The target is a staphylococcal transcriptional regulator of the SarA/Rot family. Its binding site is a mostly helical surface that mixes charged and hydrophobic side chains.

Target sequence: VKKFFRDTKKKFNLNYEEIYILNHILRSESNEISSKEIAKCSEFKPYYLTKALQKLEELELVSKKRSLEDERTVIVIVTDSQKANIHKLISELEEYIKN

The binder is a nanobody that starts as: QVQLQESGGGLVQAGGSLRLSCTTSGFTVALLVDSWFRQAPGEEREFVGAIRIKSGSTDYADSVKGRFTISRDNAKNTFYLQMNSLKTEDTAVYYCAKSYNGDDVDDPDIYANWGQGTQVTVSS

Computed backbone of the complex, before any changes:
């Protein structure tokens, strides 16, 4: 498991939190997912969650907006095109692991 | 799956020029670096050069600086290695590679995606 995530970080530039969030997005039926929901499901500390979401936005895999109800809460937005891209990236990662 | 295909290899006389192409198919989102490596028989794979997809900045091995140039054509999903003033020492199998990681571009271990290689032979 430790060797697995080290190799994945090096080859795919993704850490555990980033991969978790991408998989959560793929399981969701919604195009909008709150950071509060992700934090509840993952139990990630806020610092790690914030860093992971920032990186995923920089990679253009997701977009973010602030919640109207709680400005500390981020709403993760994914288009159908972005969801397809996330699926392909996760699939490539899974294929690398099998080999 | 990202698939890489090199073309343009062959036999060329010393002092000549050759242009290699690397065509990408499949998934390309989040890729940050396009790179060329080469390997002569009995030697380790050697970094040739890289171009960062967003900034366009390039890095080259000292042995090829001033002679080799990497460029990209986004419309064709292709990047190139222009090789000028070729020497017999440039004889090798040339590989294109792409990385999701923009750090340490000369380290072959950051590259998850490689082409099959194309032979370049420089005769005297």
């Amino acid at each position: 498991v430790k060797k697995f995530f080290r190799d994945t970080k090096k080859k795919f530039n993704l850490n555990y939190e980033e991969i978790y969030i991408l998989n959560h997005i793929l399981r969701s039926e919604s195009n909008e997912i709150s950071s509060k929901e992700i934090a509840k499901c993952s139990e990630f500390k806020p610092y790690y969650l914030t860093k992971a979401l920032q990186k995923l936005e920089e990679l253009e895999l997701v977009s973010k907006k602030r919640s109207l109800e709680d400005e500390r809460t981020v709403i993760v937005i994914v288009t159908d095109s972005q969801k397809a891209n996330i699926h392909k990236l996760i699939s490539e990662l899974e294929e690398y692991i099998k080999n | 799956q990202v698939q890489l295909q090199e073309s343009g290899g062959g036999l060329v006389q010393a002092g000549g020029s050759l242009r290699l192409s690397c065509t990408t198919s499949g998934f390309t989102v989040a890729l940050l670096v396009d790179s060329w490596f080469r390997q002569a028989p009995g030697e380790e794979r050697e970094f040739v050069g890289a171009i960062r997809i967003k900034s366009g900045s390039t890095d080259y091995a000292d042995s090829v600086k001033g002679r080799f140039t990497i460029s990209r054509d986004n419309a064709k999903n292709t990047f190139y290695l222009q090789m000028n003033s070729l020497k017999t020492e440039d004889t090798a199998v040339y590989y294109c590679a792409k990385s999701y990681n923009g750090d340490d571009v000369d380290d072959p271990d950051i590259y998850a995606n490689w082409g099959q290689g194309t032979q370049v032979t420089v005769s005297s």

Numbering is sequential along each chain, with no antibody scheme. All structures and binding effects here are computed, not measured.

Initially, the binder's CDR3 meets target residues K10 to N13, L89 and E92. CDR1 rests against target N85, K88 and L89, and CDR2 reaches target E58. Each round edits the incumbent, the best binder so far.

Round 1. Do F27→L and Y100→V give the target a stronger predicted partner than the starting design?

Result: No, a far weaker one. In CDR1, F27 lies against target N85, K88 and L89. In CDR3, Y100 presses on target F12, L89 and E92 and hydrogen-bonds to E92. The variant has no reliable placement, perhaps because smaller side chains cannot cover the surface these rings did.

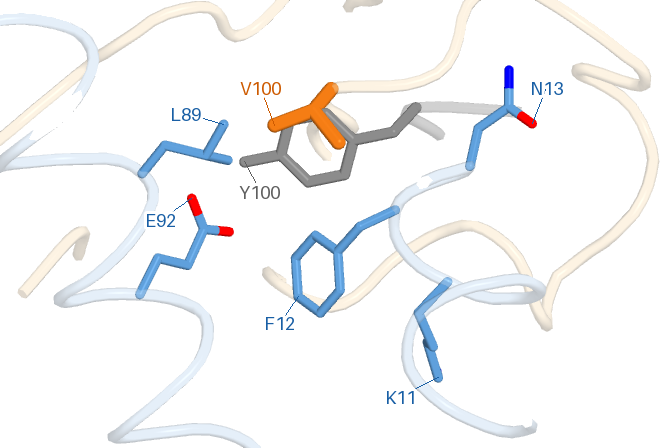
Y100→V near target F12, L89 and E92, with the old side chain gray, the new orange and target residues blue. Here and below, any dashes link polar atoms that lie close in one sampled model; the discussion ignores those that don't recur across predictions.

Round 2. Is modelled binding worse or better with N101→E and N113→K, both in CDR3?

Result: Far worse. N101 hydrogen-bonds to the backbone of target K10, and N113 to target E92. The new charges look complementary to those residues, yet no convincing complex forms. One possible reason is that glutamate cannot donate a hydrogen bond as asparagine can.

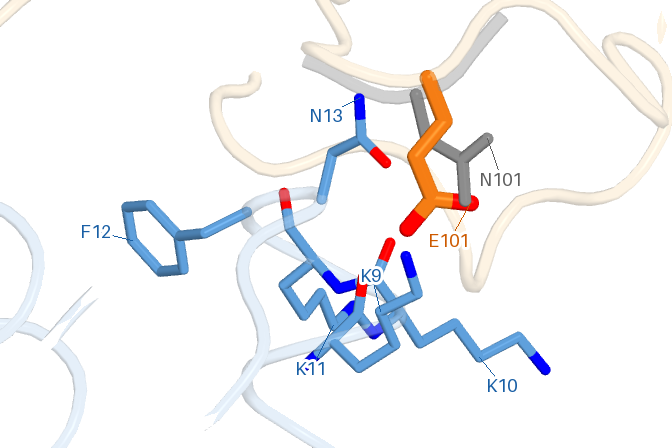
N101→E, laid onto the incumbent's pose, beside target K9 to N13.

Round 3. Does the variant with F27→V and Y100→I retain, exceed or fall short of the incumbent's predicted binding?

Result: It falls far short. Branched aliphatic side chains replace both rings that meet target L89, and the binder's position becomes uncertain. Hydrophobicity alone seems insufficient in at least one of these places.

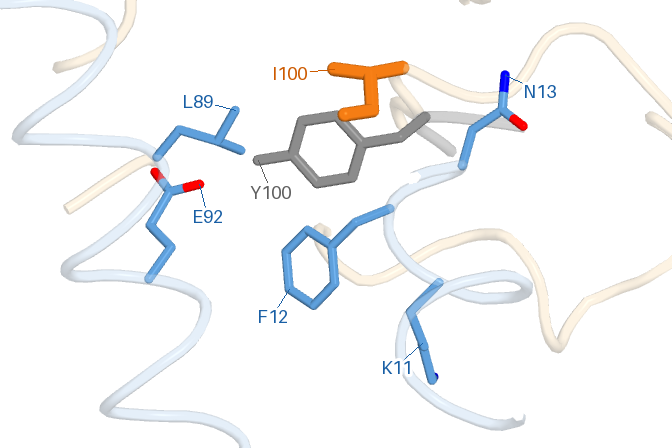
Y100→I beside target F12, L89 and E92.

Round 4. Would you expect a stronger partner from N101→T and D109→E?

Result: No, a far weaker one is predicted. In the incumbent, both CDR3 residues hold target K10, N101 by its backbone and D109 through a salt bridge. The variant cannot be placed reliably. Threonine is shorter and glutamate longer, so either could upset the spacing.

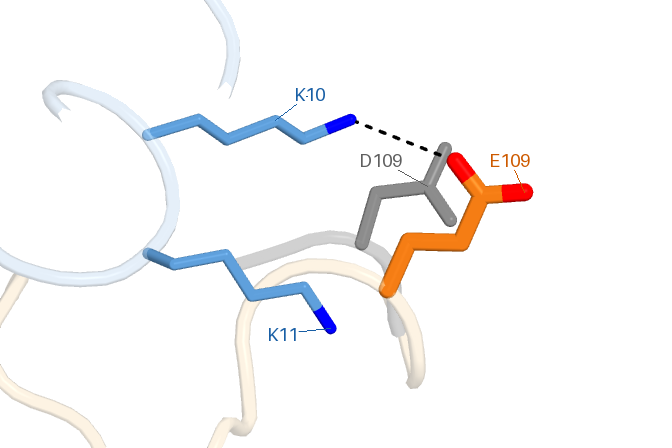
D109→E beside target K10 and K11.

Round 5. Is computed binding worse or better with V29→T and D109→E?

Result: Neither; it is about unchanged, and the incumbent stays. CDR1's V29 rests on target N85, whereas threonine only grazes it and target L59 to L61. E109 loses the salt bridge but still leans on target K10 and keeps its backbone bond to target K11. This tolerance casts suspicion on N101→T in round 4.

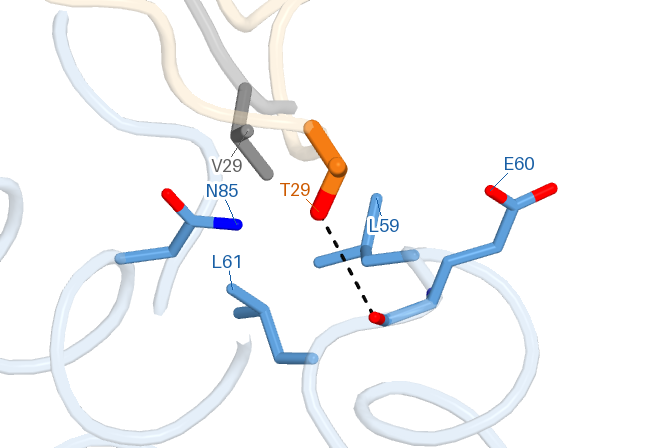
V29→T beside target L59, E60, L61 and N85.

Round 6. With K54→H and Y100→L, does predicted binding match, exceed or trail the incumbent's?

Result: It trails badly. CDR2's K54 hydrogen-bonds to the backbone of target E58, which histidine may not reach, and leucine cannot reproduce Y100's hydrogen bond to target E92. With no dependable pose, either edit could be responsible.

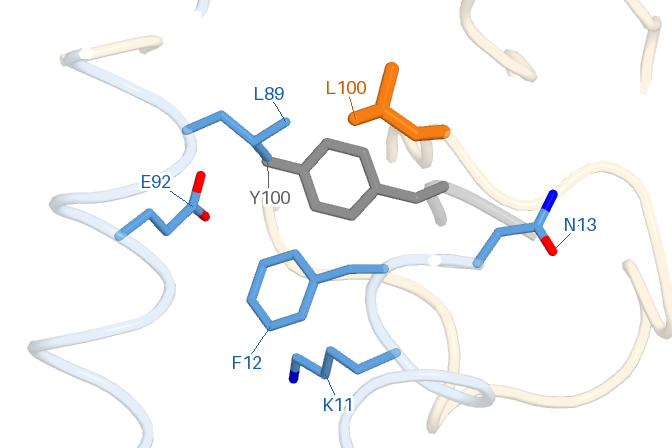
Y100→L beside target F12, L89 and E92.

Round 7. Do V29→G and Y100→N make a stronger modelled partner?

Result: No, a much weaker one. Glycine removes the side chain that meets target N85, and asparagine offers little hydrophobic surface to target F12 and L89. Lost packing may explain why no clear binding position emerges.

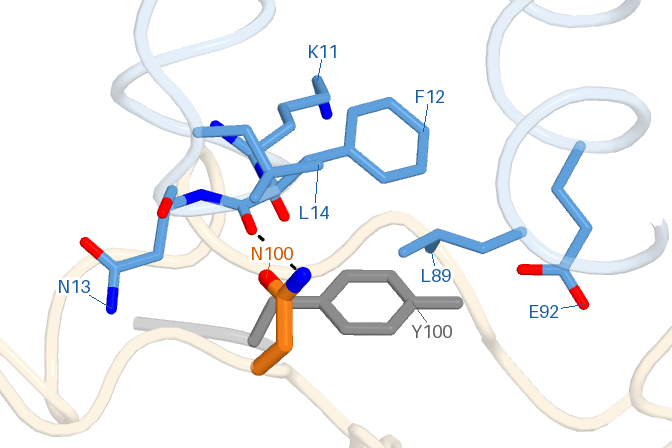
Y100→N beside target F12, N13, L89 and E92.

Round 8. Is predicted binding worse or better with D107→Y alone?

Result: Worse. D107 in CDR3 forms a salt bridge with target K10, which neutral tyrosine cannot do. The pose becomes uncertain, suggesting that the charge pair helps anchor this incumbent.

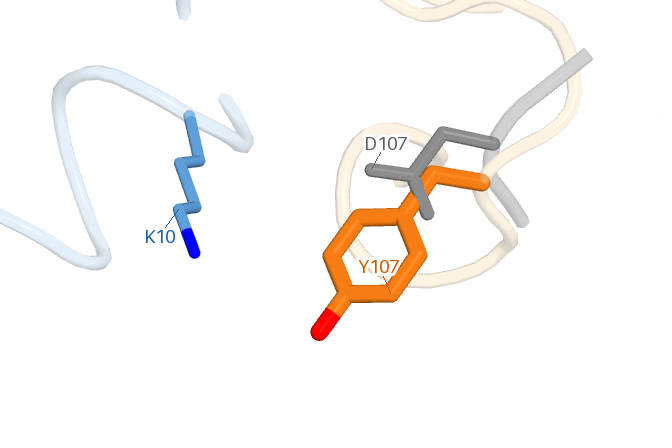
D107→Y beside target K10.

Round 9. Do F27→I and I110→D preserve, raise or lower computed binding?

Result: They lower it sharply. The ring against target N85, K88 and L89 is gone, as is the CDR3 isoleucine lying along target K10, and no trustworthy pose remains. Aspartate may suit lysine's charged tip but not its hydrocarbon stem, though the two edits cannot be separated.

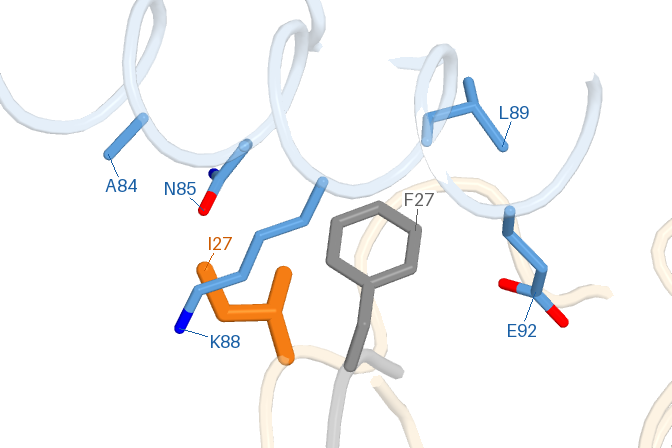
F27→I beside target N85, K88 and L89.

Round 10. Does Y111→W in CDR3 give the target a stronger predicted partner?

Result: No, a roughly equivalent one, so the starting design stays. Y111 bonds to target K11 through its own backbone, while tryptophan merely brushes K11. Packing against target E92 passes from Y100 to F27, and D109 stops packing against target K10. The larger ring apparently finds nothing more to hold.

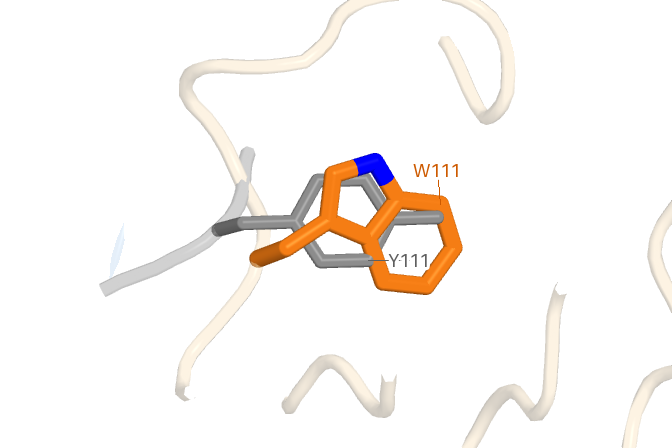
Y111→W, with no target residue close enough to draw.

Round 11. Is modelled binding worse or better with G102→P and N113→Y, both in CDR3?

Result: Better, and both edits are carried forward. G102 has no steady target contact, and proline only skims target N13. Y113 keeps the hydrogen bond to target E92, while Y100, D109 and A112 each lose some packing. The contacts do not explain the gain, though proline may stiffen the loop in a useful shape.

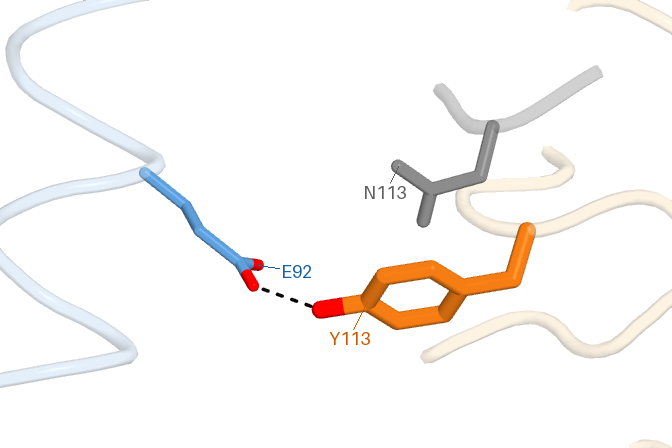
N113→Y beside target E92.

Round 12. Does the variant with D109→E and A112→Y retain, exceed or fall short of the new incumbent's predicted binding?

Result: It roughly retains it, and neither edit is kept. E109 makes a salt bridge to target K10 that D109 now lacks. Where A112 grazes target K11, tyrosine settles against target F12 and Y96. Added contacts need not bring a net benefit.

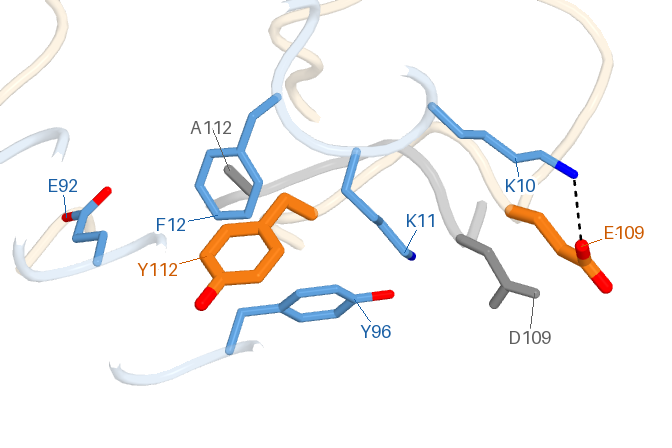
A112→Y and D109→E beside target K10, K11, F12 and Y96.

Round 13. Is Y100→R expected to make a stronger partner?

Result: No, a comparable one, so tyrosine stays. Arginine preserves the packing against target F12 and L89 and the backbone bond to target N13, and turns the hydrogen bond with target E92 into a salt bridge. D109 also regains its packing and salt bridge with target K10. A long stem with a polar tip seems able to do both of tyrosine's jobs.

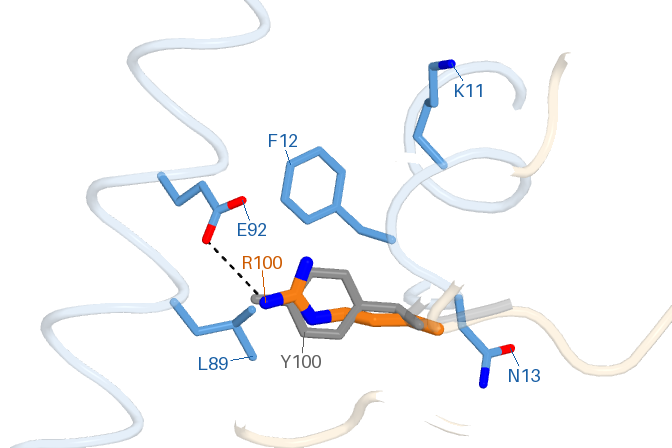
Y100→R beside target F12, N13, L89 and E92.

Round 14. Is computed binding worse or better with Y113→N?

Result: Better, and this becomes the incumbent. Y113's hydrogen bond to target E92 disappears and asparagine makes no lasting contact, so the interface offers no explanation. The design now differs from the start only by G102→P, which points to proline as the useful edit of round 11.

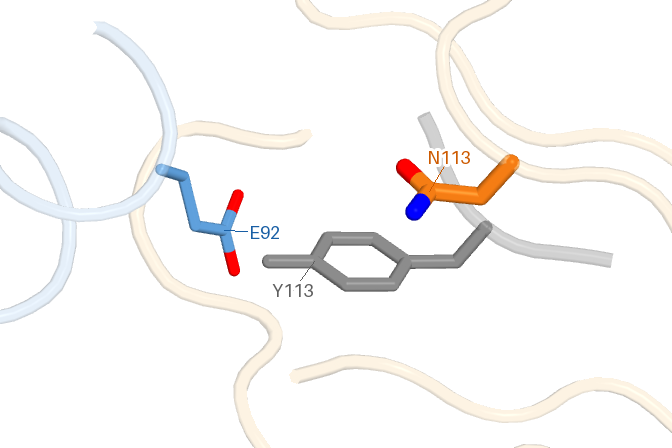
Y113→N beside target E92.

Round 15. With V29→P and N101→G, does predicted binding match, exceed or trail the incumbent's?

Result: It trails by a wide margin. Packing against target N85 fades to a light touch at position 29, and glycine loses N101's bond to the backbone of target K10. F27 also slips off target K88. A new salt bridge from binder D104 to K10 evidently fails to compensate.

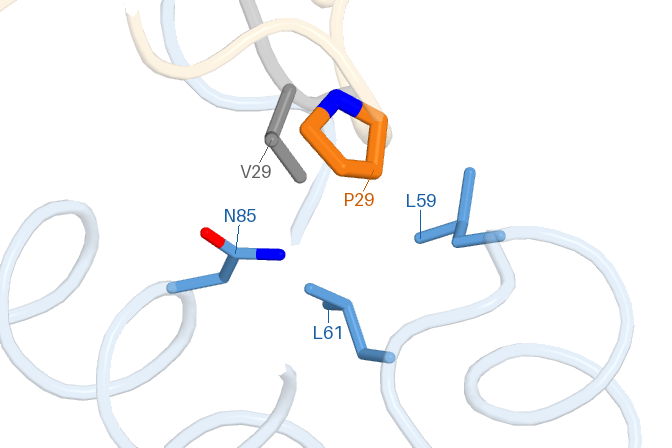
V29→P beside target L59, L61 and N85.

Round 16. Do V29→S and D109→Q give the target a stronger modelled partner?

Result: No, a far weaker one. Serine only skirts target N85, where valine sits snugly. Yet Q109 keeps the backbone bond to target K11 and adds a hydrogen bond to target K10, and binder A30 meets target L61. Losing valine's bulk or aspartate's charge could matter, but the contacts hardly explain so large a drop.

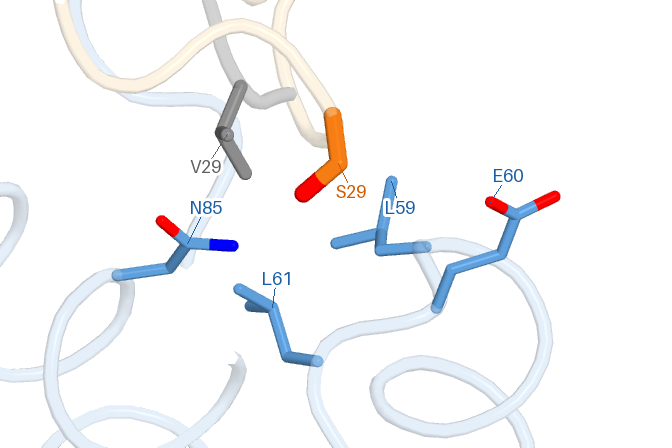
V29→S beside target L59, E60, L61 and N85.

Round 17. Is predicted binding worse or better with D107→Y and A112→N?

Result: Better, and both edits are kept. Y107 gives up the salt bridge to target K10 and holds nothing steadily. N112 packs against target K11, which alanine only grazes, and hydrogen-bonds to its backbone, while Y111 loses its bond to K11. Since D107→Y alone hurts in round 8, N112 is the likelier contributor, but it is untested alone and P102 has changed the context.

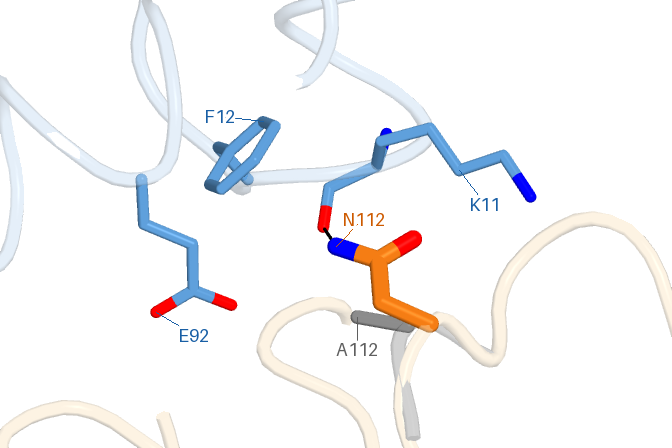
A112→N beside target K11, F12 and E92.

Round 18. Does the F27→V variant retain, exceed or fall short of the incumbent's computed binding?

Result: It falls short. Valine still meets target K88 but loses target N85 and L89, although Y111 recovers its backbone bond to target K11. The broad ring appears better suited to spanning this helix face.

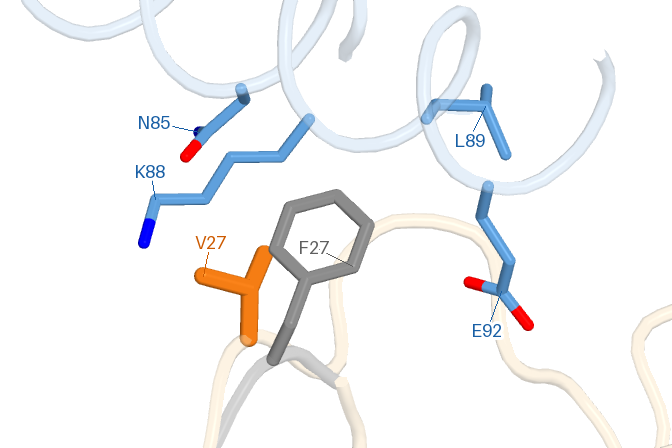
F27→V beside target N85, K88, L89 and E92.

The best design overall comes from round 17 and carries G102→P, D107→Y and A112→N. It is predicted to bind far better than the start, with moderate confidence in its interface.

Its sequence is: QVQLQESGGGLVQAGGSLRLSCTTSGFTVALLVDSWFRQAPGEEREFVGAIRIKSGSTDYADSVKGRFTISRDNAKNTFYLQMNSLKTEDTAVYYCAKSYNPDDVDYPDIYNNWGQGTQVTVSS

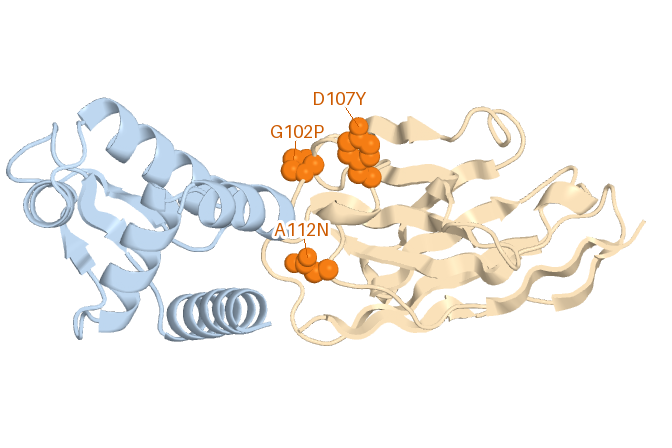
The whole final complex, target pale blue and binder pale orange, with side chains that differ from the start as orange spheres.

Against this target, the predictions favor phenylalanine at binder position 27, spread over target N85, K88 and L89. At 100 they favor tyrosine or arginine, which cover target F12 and L89 while offering target E92 a polar tip. Asparagines at 101 and 112 suit the backbone of target K10 and K11, and proline at 102 probably helps through loop shape. V29, K54 and I110 supply supporting contacts, though none is tested alone, and position 109 appears to accept either acidic side chain.

The predictions argue against shrinking the side chains at 27 and 100. Every variant that replaces N101, or puts glycine, serine or proline at 29, also fares far worse, although always alongside a second edit. Extra aromatic bulk at 111 to 113 shows no benefit of its own, and added salt bridges to target K10 do not ensure better predicted binding.